The target was small ribosomal subunit protein bS6 from Clostridium botulinum.

Target sequence: MRKYETVFILNPALDEEGYKANVEKFKGVIENSGGTVDNVDLWGKRKLAYEVKKVSEGYYTLMNFTADTELPKELDRVFRITDTVIRHMIITQE

Starting nanobody, numbered sequentially rather than by an antibody scheme: QVQLQESGGGLVQAGGSLRLSCAASGRTDSINAMGWFRQAPGKEREFVTAILVVFGPTNYADSVKGRFTISRDNAKNTAYLQMNSLKPEDTAVYYCAGSGSLRTRVESKYAYWGQGTQVTVSS

The predicted pose of the binder on its target:
Amino acid sequence: MRKYETVFILNPALDEEGYKANVEKFKGVIENSGGTVDNVDLWGKRKLAYEVKKVSEGYYTLMNFTADTELPKELDRVFRITDTVIRHMIITQE
Amino acid sequence: QVQLQESGGGLVQAGGSLRLSCAASGRTDSINAMGWFRQAPGKEREFVTAILVVFGPTNYADSVKGRFTISRDNAKNTAYLQMNSLKPEDTAVYYCAGSGSLRTRVESKYAYWGQGTQVTVSS
Repeated sequence: MRKYETVFILNPALDEEGYKANVEKFKGVIENSGGTVDNVDLWGKRKLAYEVKKVSEGYYTLMNFTADTELPKELDRVFRITDTVIRHMIITQE
Repeated sequence: QVQLQESGGGLVQAGGSLRLSCAASGRTDSINAMGWFRQAPGKEREFVTAILVVFGPTNYADSVKGRFTISRDNAKNTAYLQMNSLKPEDTAVYYCAGSGSLRTRVESKYAYWGQGTQVTVSS
């Protein structure tokens, strides 16, 4: 088990229920695959440093989680195929 | 093996402005956040502001919102702190810090620290 952090940015056109649904989806990917979500930090809407996918802002969420080395690979795959995700980043802590 | 170097501190009258710089060198690809902390005499060091390297979002302590602006030049690995409308209460040693963590407000997550630069705001 290793500690990881992720930040992901959701399409700003979503409403509040859409943001919550997406956050719960990615928490579920972690928890259903044997990981533990240690922290969720909802930063909310922020301007992007530059335009991404024709948008100039996005809804930022940070999560800290503990998992084996395979789970980040699955989470990365789910982020990549989820149209509501503009950008994401997963890093190993320690 | 990251080195941080602050510059731009000094003495300024209340209501004035200063711009601090923090240049990062070495293994800078291990930094995911750059931040500023400050410590006034006799007080604990406190979070001022931070910026995420990759996406650029910023966080500010409530006491500096609307007066301070953090920015970053990714090509130079340099963070800047524009401090406007300075108050005597802003007098402190200002530290640049770097973190591998995305948790920008958590001081214990910052592994790299500059030497600090004195900012003194006179009335």

All structures and all gains or losses in binding were computed, and none was checked by experiment.

## Candidate 1: F55D/P57Y/S101R

In the starting nanobody, the first template, CDR2 residue Phe55 contacted target Val7, Ile9, Tyr60, Arg87, His88 and Met89. Pro57 lay against target Trp43, Arg46 and Tyr60, and CDR3 residue Ser101 hydrogen-bonded to target Glu5. The candidate underperformed severely in silico and could not be placed reliably. Putting a charge on a largely hydrophobic patch may have contributed, but the mutations were not separated.

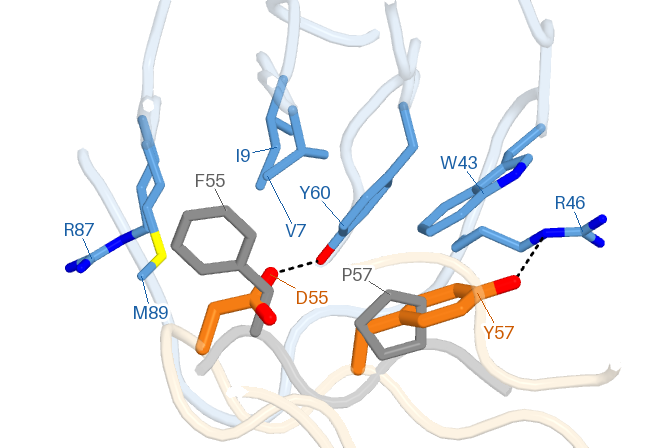
F55D and P57Y near target Val7, Trp43, Tyr60 and Met89, with old side chains gray, new ones orange and target residues blue. These views use one predicted model apiece and draw its polar contacts as dashes; the text goes by what most predictions agree on, which may be fewer bonds.

## Candidate 2: N59D/S101Y/L102I

Asn59 in CDR2 rested on target Trp43. Ser101 and the Leu102 backbone hydrogen-bonded to target Glu5, while the leucine also contacted Glu5, Thr6, Val7, Leu62 and Ile91. These mutations were predicted to destabilize the complex greatly. No dependable binding mode emerged, and the responsible mutation could not be identified.

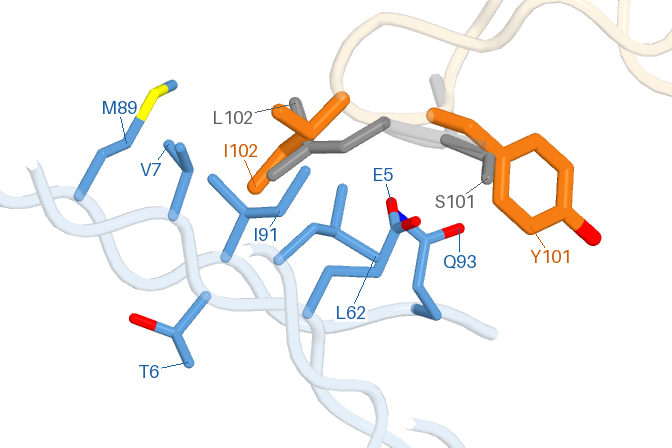
L102I and S101Y near target Glu5, Val7, Leu62 and Ile91.

## Candidate 3: P57G

Pro57, which lay against target Trp43, Arg46 and Tyr60, was replaced alone. The candidate outperformed the template by a wide margin in silico and succeeded it. Gly57 only grazed the target, but binder Leu52 gained contact with target Tyr60, and the Phe55 backbone hydrogen-bonded to that residue. Removing the rigid ring probably let CDR2 settle closer.

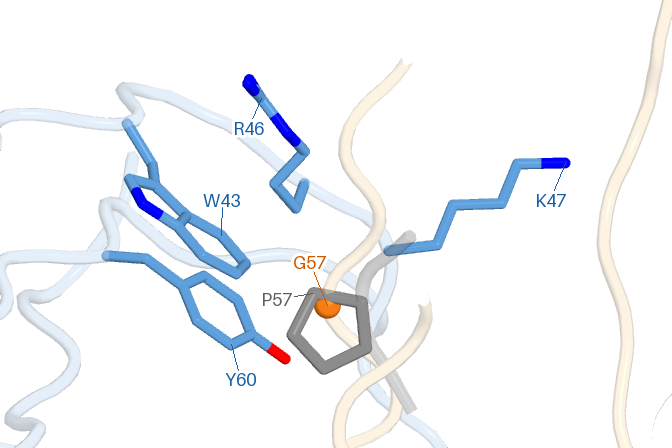
P57G beside target Trp43, Arg46, Lys47 and Tyr60.

## Candidate 4: N32Q

Asn32 in CDR1 made marginal contact with target Met89 and Ile91. Predicted stability was essentially unchanged, and the template was kept. The longer glutamine reached Ile91, but a polar amide presumably gained little there.

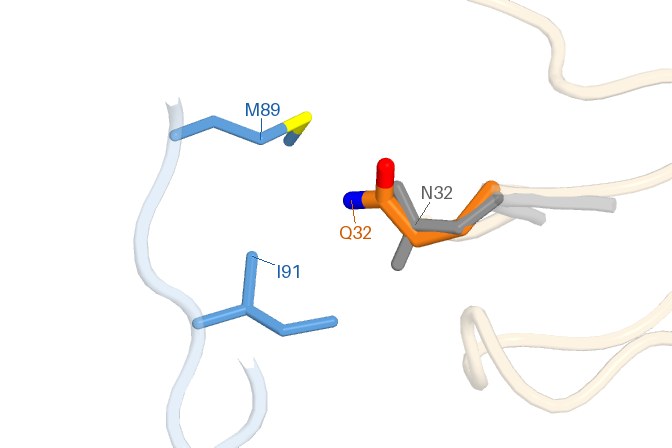
N32Q beside target Met89 and Ile91.

## Candidate 5: G57I

Gly57 lightly touched target Trp43, Arg46, Lys47 and Tyr60. Isoleucine was predicted to destabilize the complex strongly and was not retained. It contacted target Trp43, Leu48 and Tyr60, but binder Phe55 lost its packing against Tyr60 and its backbone hydrogen bonds to target Ala49 and Tyr60. The branched side chain apparently displaced the loop.

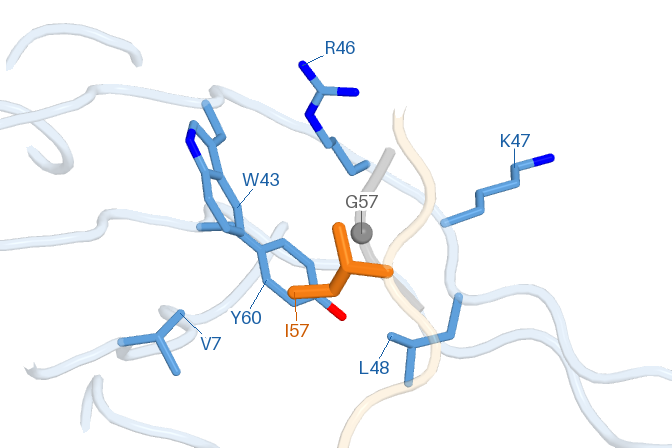
G57I among target Trp43, Leu48 and Tyr60.

## Candidate 6: N32H/V54D/L102F

Asn32 skimmed target Met89 and Ile91, Val54 in CDR2 rested on Met89, and Leu102 occupied the surface around target Val7, Leu62 and Ile91. Together, the mutations were predicted to stabilize the complex, and all entered the template. His32 packed against Met89 and Ile91, Asp54 still touched Met89, and Phe102 added Met89 to the leucine's contacts. Fuller coverage of this hydrophobic surface may explain the gain, although no single mutation could be credited.

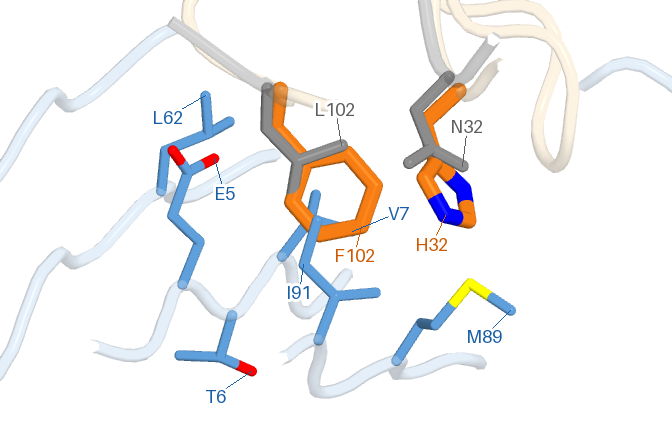
L102F and N32H near target Val7, Leu62, Met89 and Ile91.

## Candidate 7: G56F

Gly56 in CDR2 brushed target Lys47, Ala49 and Tyr60. The candidate underperformed in silico and was set aside. Phe56 lay against Ala49, while the backbone hydrogen bond between binder Phe55 and Ala49 disappeared. The loop may have needed glycine's conformational freedom here.

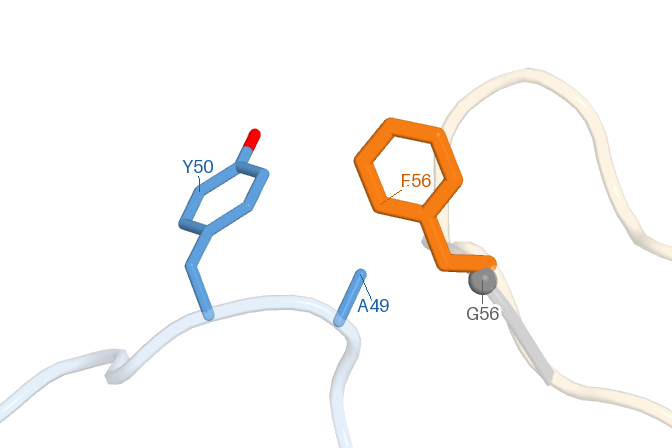
G56F beside target Ala49 and Tyr50.

## Candidate 8: L52Y

Leu52 in CDR2 contacted the rings of target Trp43 and Tyr60. Tyrosine caused a large predicted destabilization, leaving the template in place. The binding geometry became uncertain, possibly because the larger, hydroxyl-bearing ring did not fit.

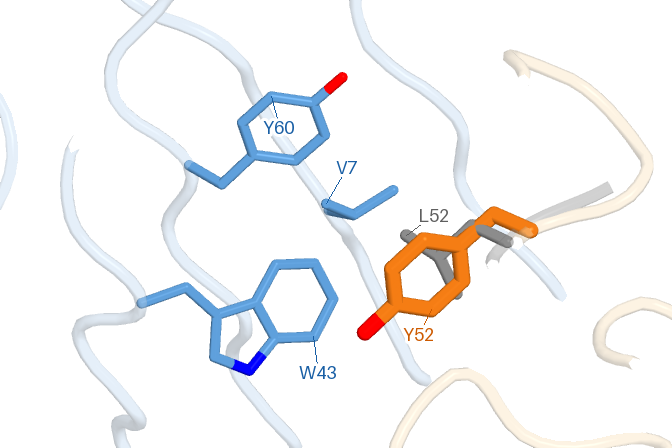
L52Y near target Val7, Trp43 and Tyr60.

## Candidate 9: G57R

Gly57 sat close to target Trp43, Arg46, Lys47 and Tyr60. With arginine, the candidate fell far below the template in silico and was dropped. No reliable complex was obtained. Crowding was a likely cause, as with isoleucine, perhaps compounded by the nearby positive charges.

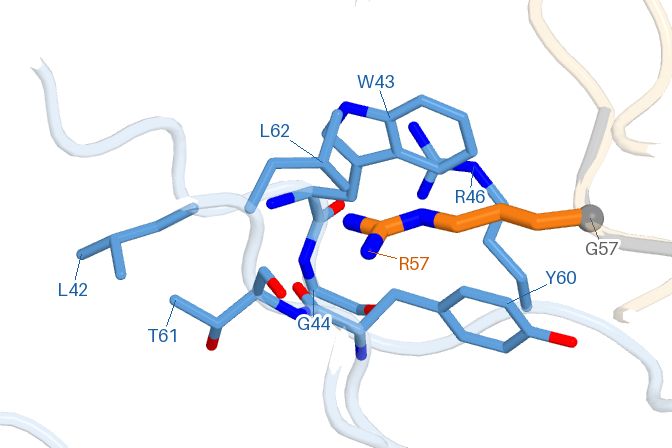
G57R, overlaid on the template's pose, near target Trp43, Arg46 and Tyr60.

## Candidate 10: G100S

Gly100 in CDR3 hydrogen-bonded through its backbone to target Gln93. The mutation was about neutral in silico and was not adopted. Ser100 kept the bond, consistent with an interaction that needed no side chain.

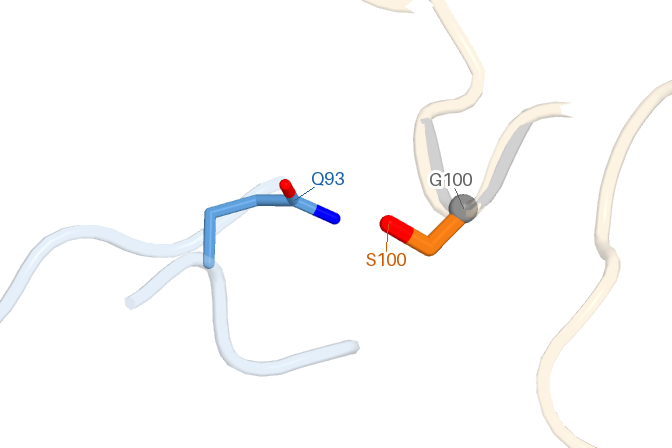
G100S beside target Gln93.

## Candidate 11: F102D

Phe102 covered target Glu5, Thr6, Val7, Leu62, Met89 and Ile91, with a backbone hydrogen bond to Glu5. Aspartate was predicted to destabilize the complex severely and was rejected. The nanobody's position was no longer well defined. A short carboxylate would probably leave the hydrophobic surface uncovered and repel Glu5.

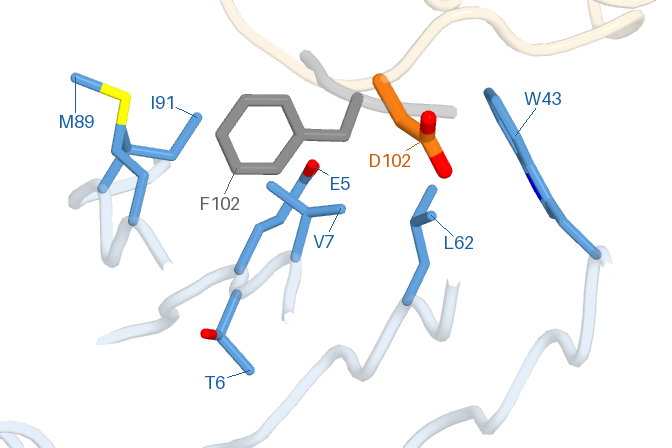
F102D, overlaid on the template's pose, near target Glu5, Val7, Leu62 and Ile91.

## Candidate 12: F102Y

This mutation added a hydroxyl to Phe102, whose ring lay among target Val7, Leu62, Met89 and Ile91. The candidate underperformed in silico, so phenylalanine stayed. Tyr102 preserved the backbone bond to target Glu5 and most of the packing, except that against Glu5. The polar hydroxyl may have been poorly accommodated in these nonpolar surroundings.

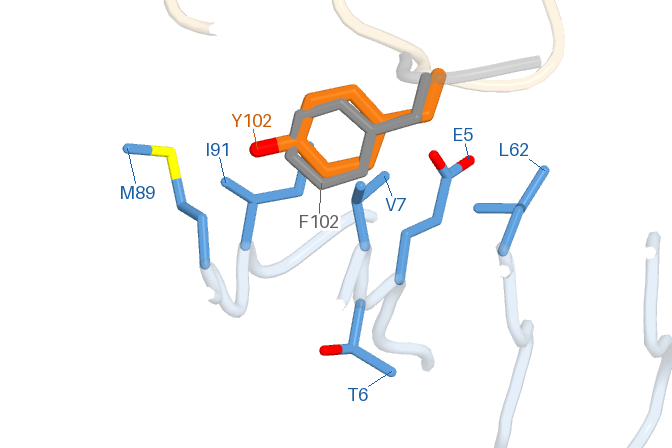
F102Y among target Glu5, Val7, Leu62, Met89 and Ile91.

## Candidate 13: T58V

Thr58 in CDR2 formed a backbone hydrogen bond to target Arg46. Valine neither stabilized nor destabilized the predicted complex appreciably, and threonine was kept. The bond persisted, and binder Gly57 gained a backbone bond to target Lys47. The threonine hydroxyl thus seemed dispensable.

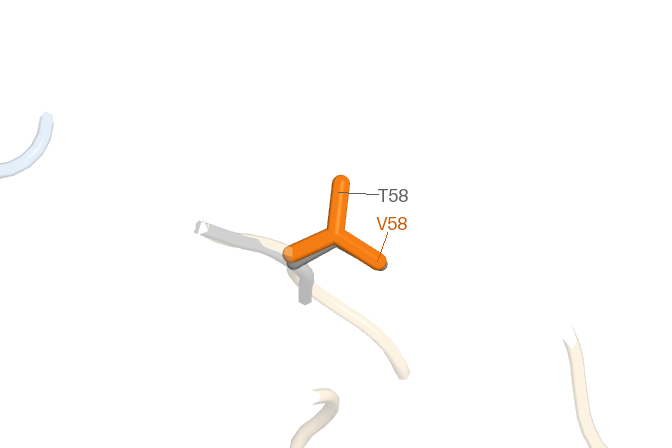
T58V, with no target residue near enough to be drawn.

## Candidate 14: G56V

Gly56 made only glancing contact with target Lys47, Ala49 and Tyr60. The valine candidate underperformed the template in silico and was discarded. Val56 contacted Ala49, and binder Asp54 gained a backbone bond to target Arg87, but hydrogen bonds from Phe55 to Ala49 and from Asn59 to target Arg46 were lost. As with phenylalanine, a side chain here appeared to disturb the loop.

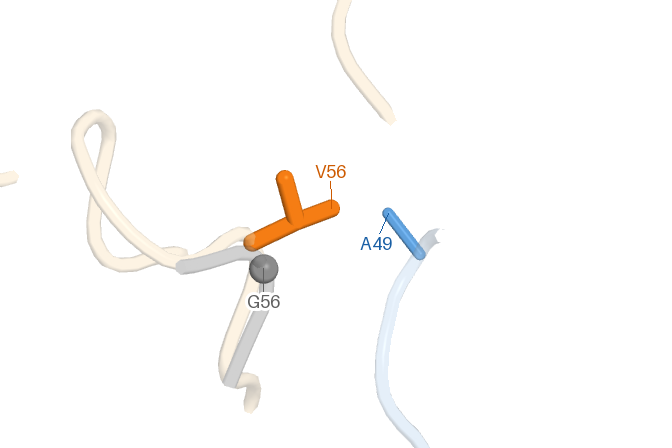
G56V beside target Ala49.

## Candidate 15: F55L

Phe55 contacted target Val7, Ile9, Tyr60, Arg87, His88 and Met89, and its backbone bonded to Ala49 and Tyr60. Leucine was predicted to stabilize the complex, making this candidate the template. Leu55 gave up packing against Tyr60 and His88, as well as the Ala49 bond, which was evidently not essential. Meanwhile, binder Leu52 reached target Val7, and the Asp54 and Gly57 backbones bonded to target Arg87 and Lys47, respectively. The smaller hydrophobic side chain probably let the whole loop seat better.

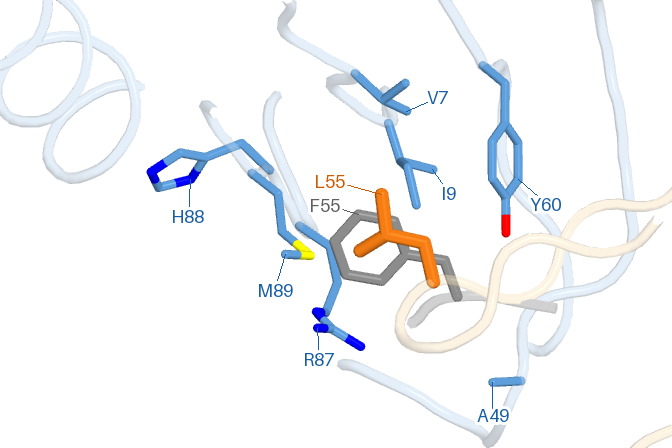
F55L near target Val7, Ile9, Tyr60, Arg87 and Met89.

## Candidate 16: G57S

Gly57 now made backbone hydrogen bonds to target Lys47 and Tyr60. Serine underperformed drastically in silico and was not carried forward. Ser57 lost those bonds and only brushed target Arg46. Binder Leu52 lost contact with target Val7 and Tyr60, and Leu55 with Ile9. Even a small side chain seemed incompatible with the loop's close approach.

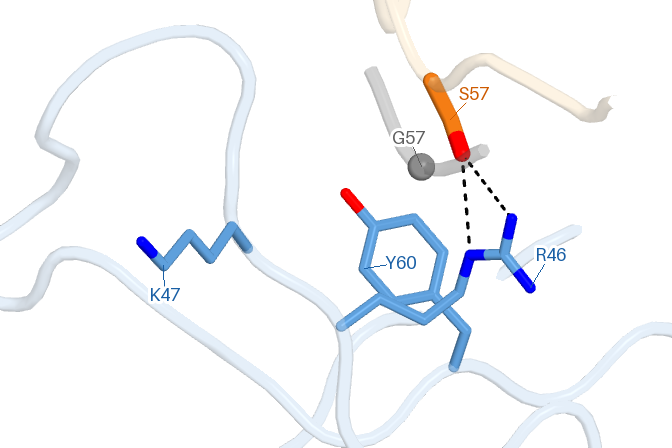
G57S near target Arg46, Lys47 and Tyr60.

## Final design and target preferences

Candidate 15, carrying N32H/V54D/F55L/P57G/L102F, was the best design. It far outperformed the starting nanobody in silico, with a confidently modelled interface.

Final sequence: QVQLQESGGGLVQAGGSLRLSCAASGRTDSIHAMGWFRQAPGKEREFVTAILVDLGGTNYADSVKGRFTISRDNAKNTAYLQMNSLKPEDTAVYYCAGSGSFRTRVESKYAYWGQGTQVTVSS

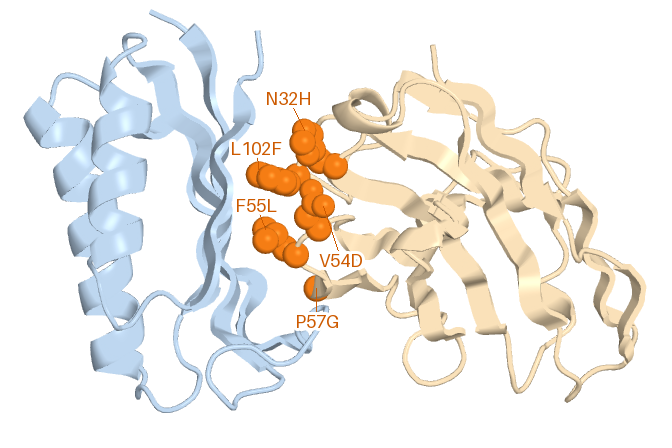
The final complex, with the target pale blue, the binder pale orange and the mutated side chains as orange spheres.

The predictions favored hydrophobic side chains of the right size on the target's strands: leucine at binder position 52 against Val7, Trp43 and Tyr60, leucine at 55 against Val7, Ile9, Arg87 and Met89, and phenylalanine at 102 over Val7, Leu62, Met89 and Ile91. Phe102 was only ever introduced together with His32 and Asp54, so their individual benefits remained unresolved.

Glycine was preferred at binder position 56 and especially at 57, probably because it let the CDR2 backbone approach target Arg46, Lys47 and Tyr60. Backbone-mediated positions 58 and 100 tolerated conservative mutations. Binder Ser101 and Asn59 hydrogen-bonded to target Glu5 and Arg46, respectively, but were never varied alone. The predictions disfavored every side chain tried at 56 or 57, tyrosine at 52, and a charge or hydroxyl at 102.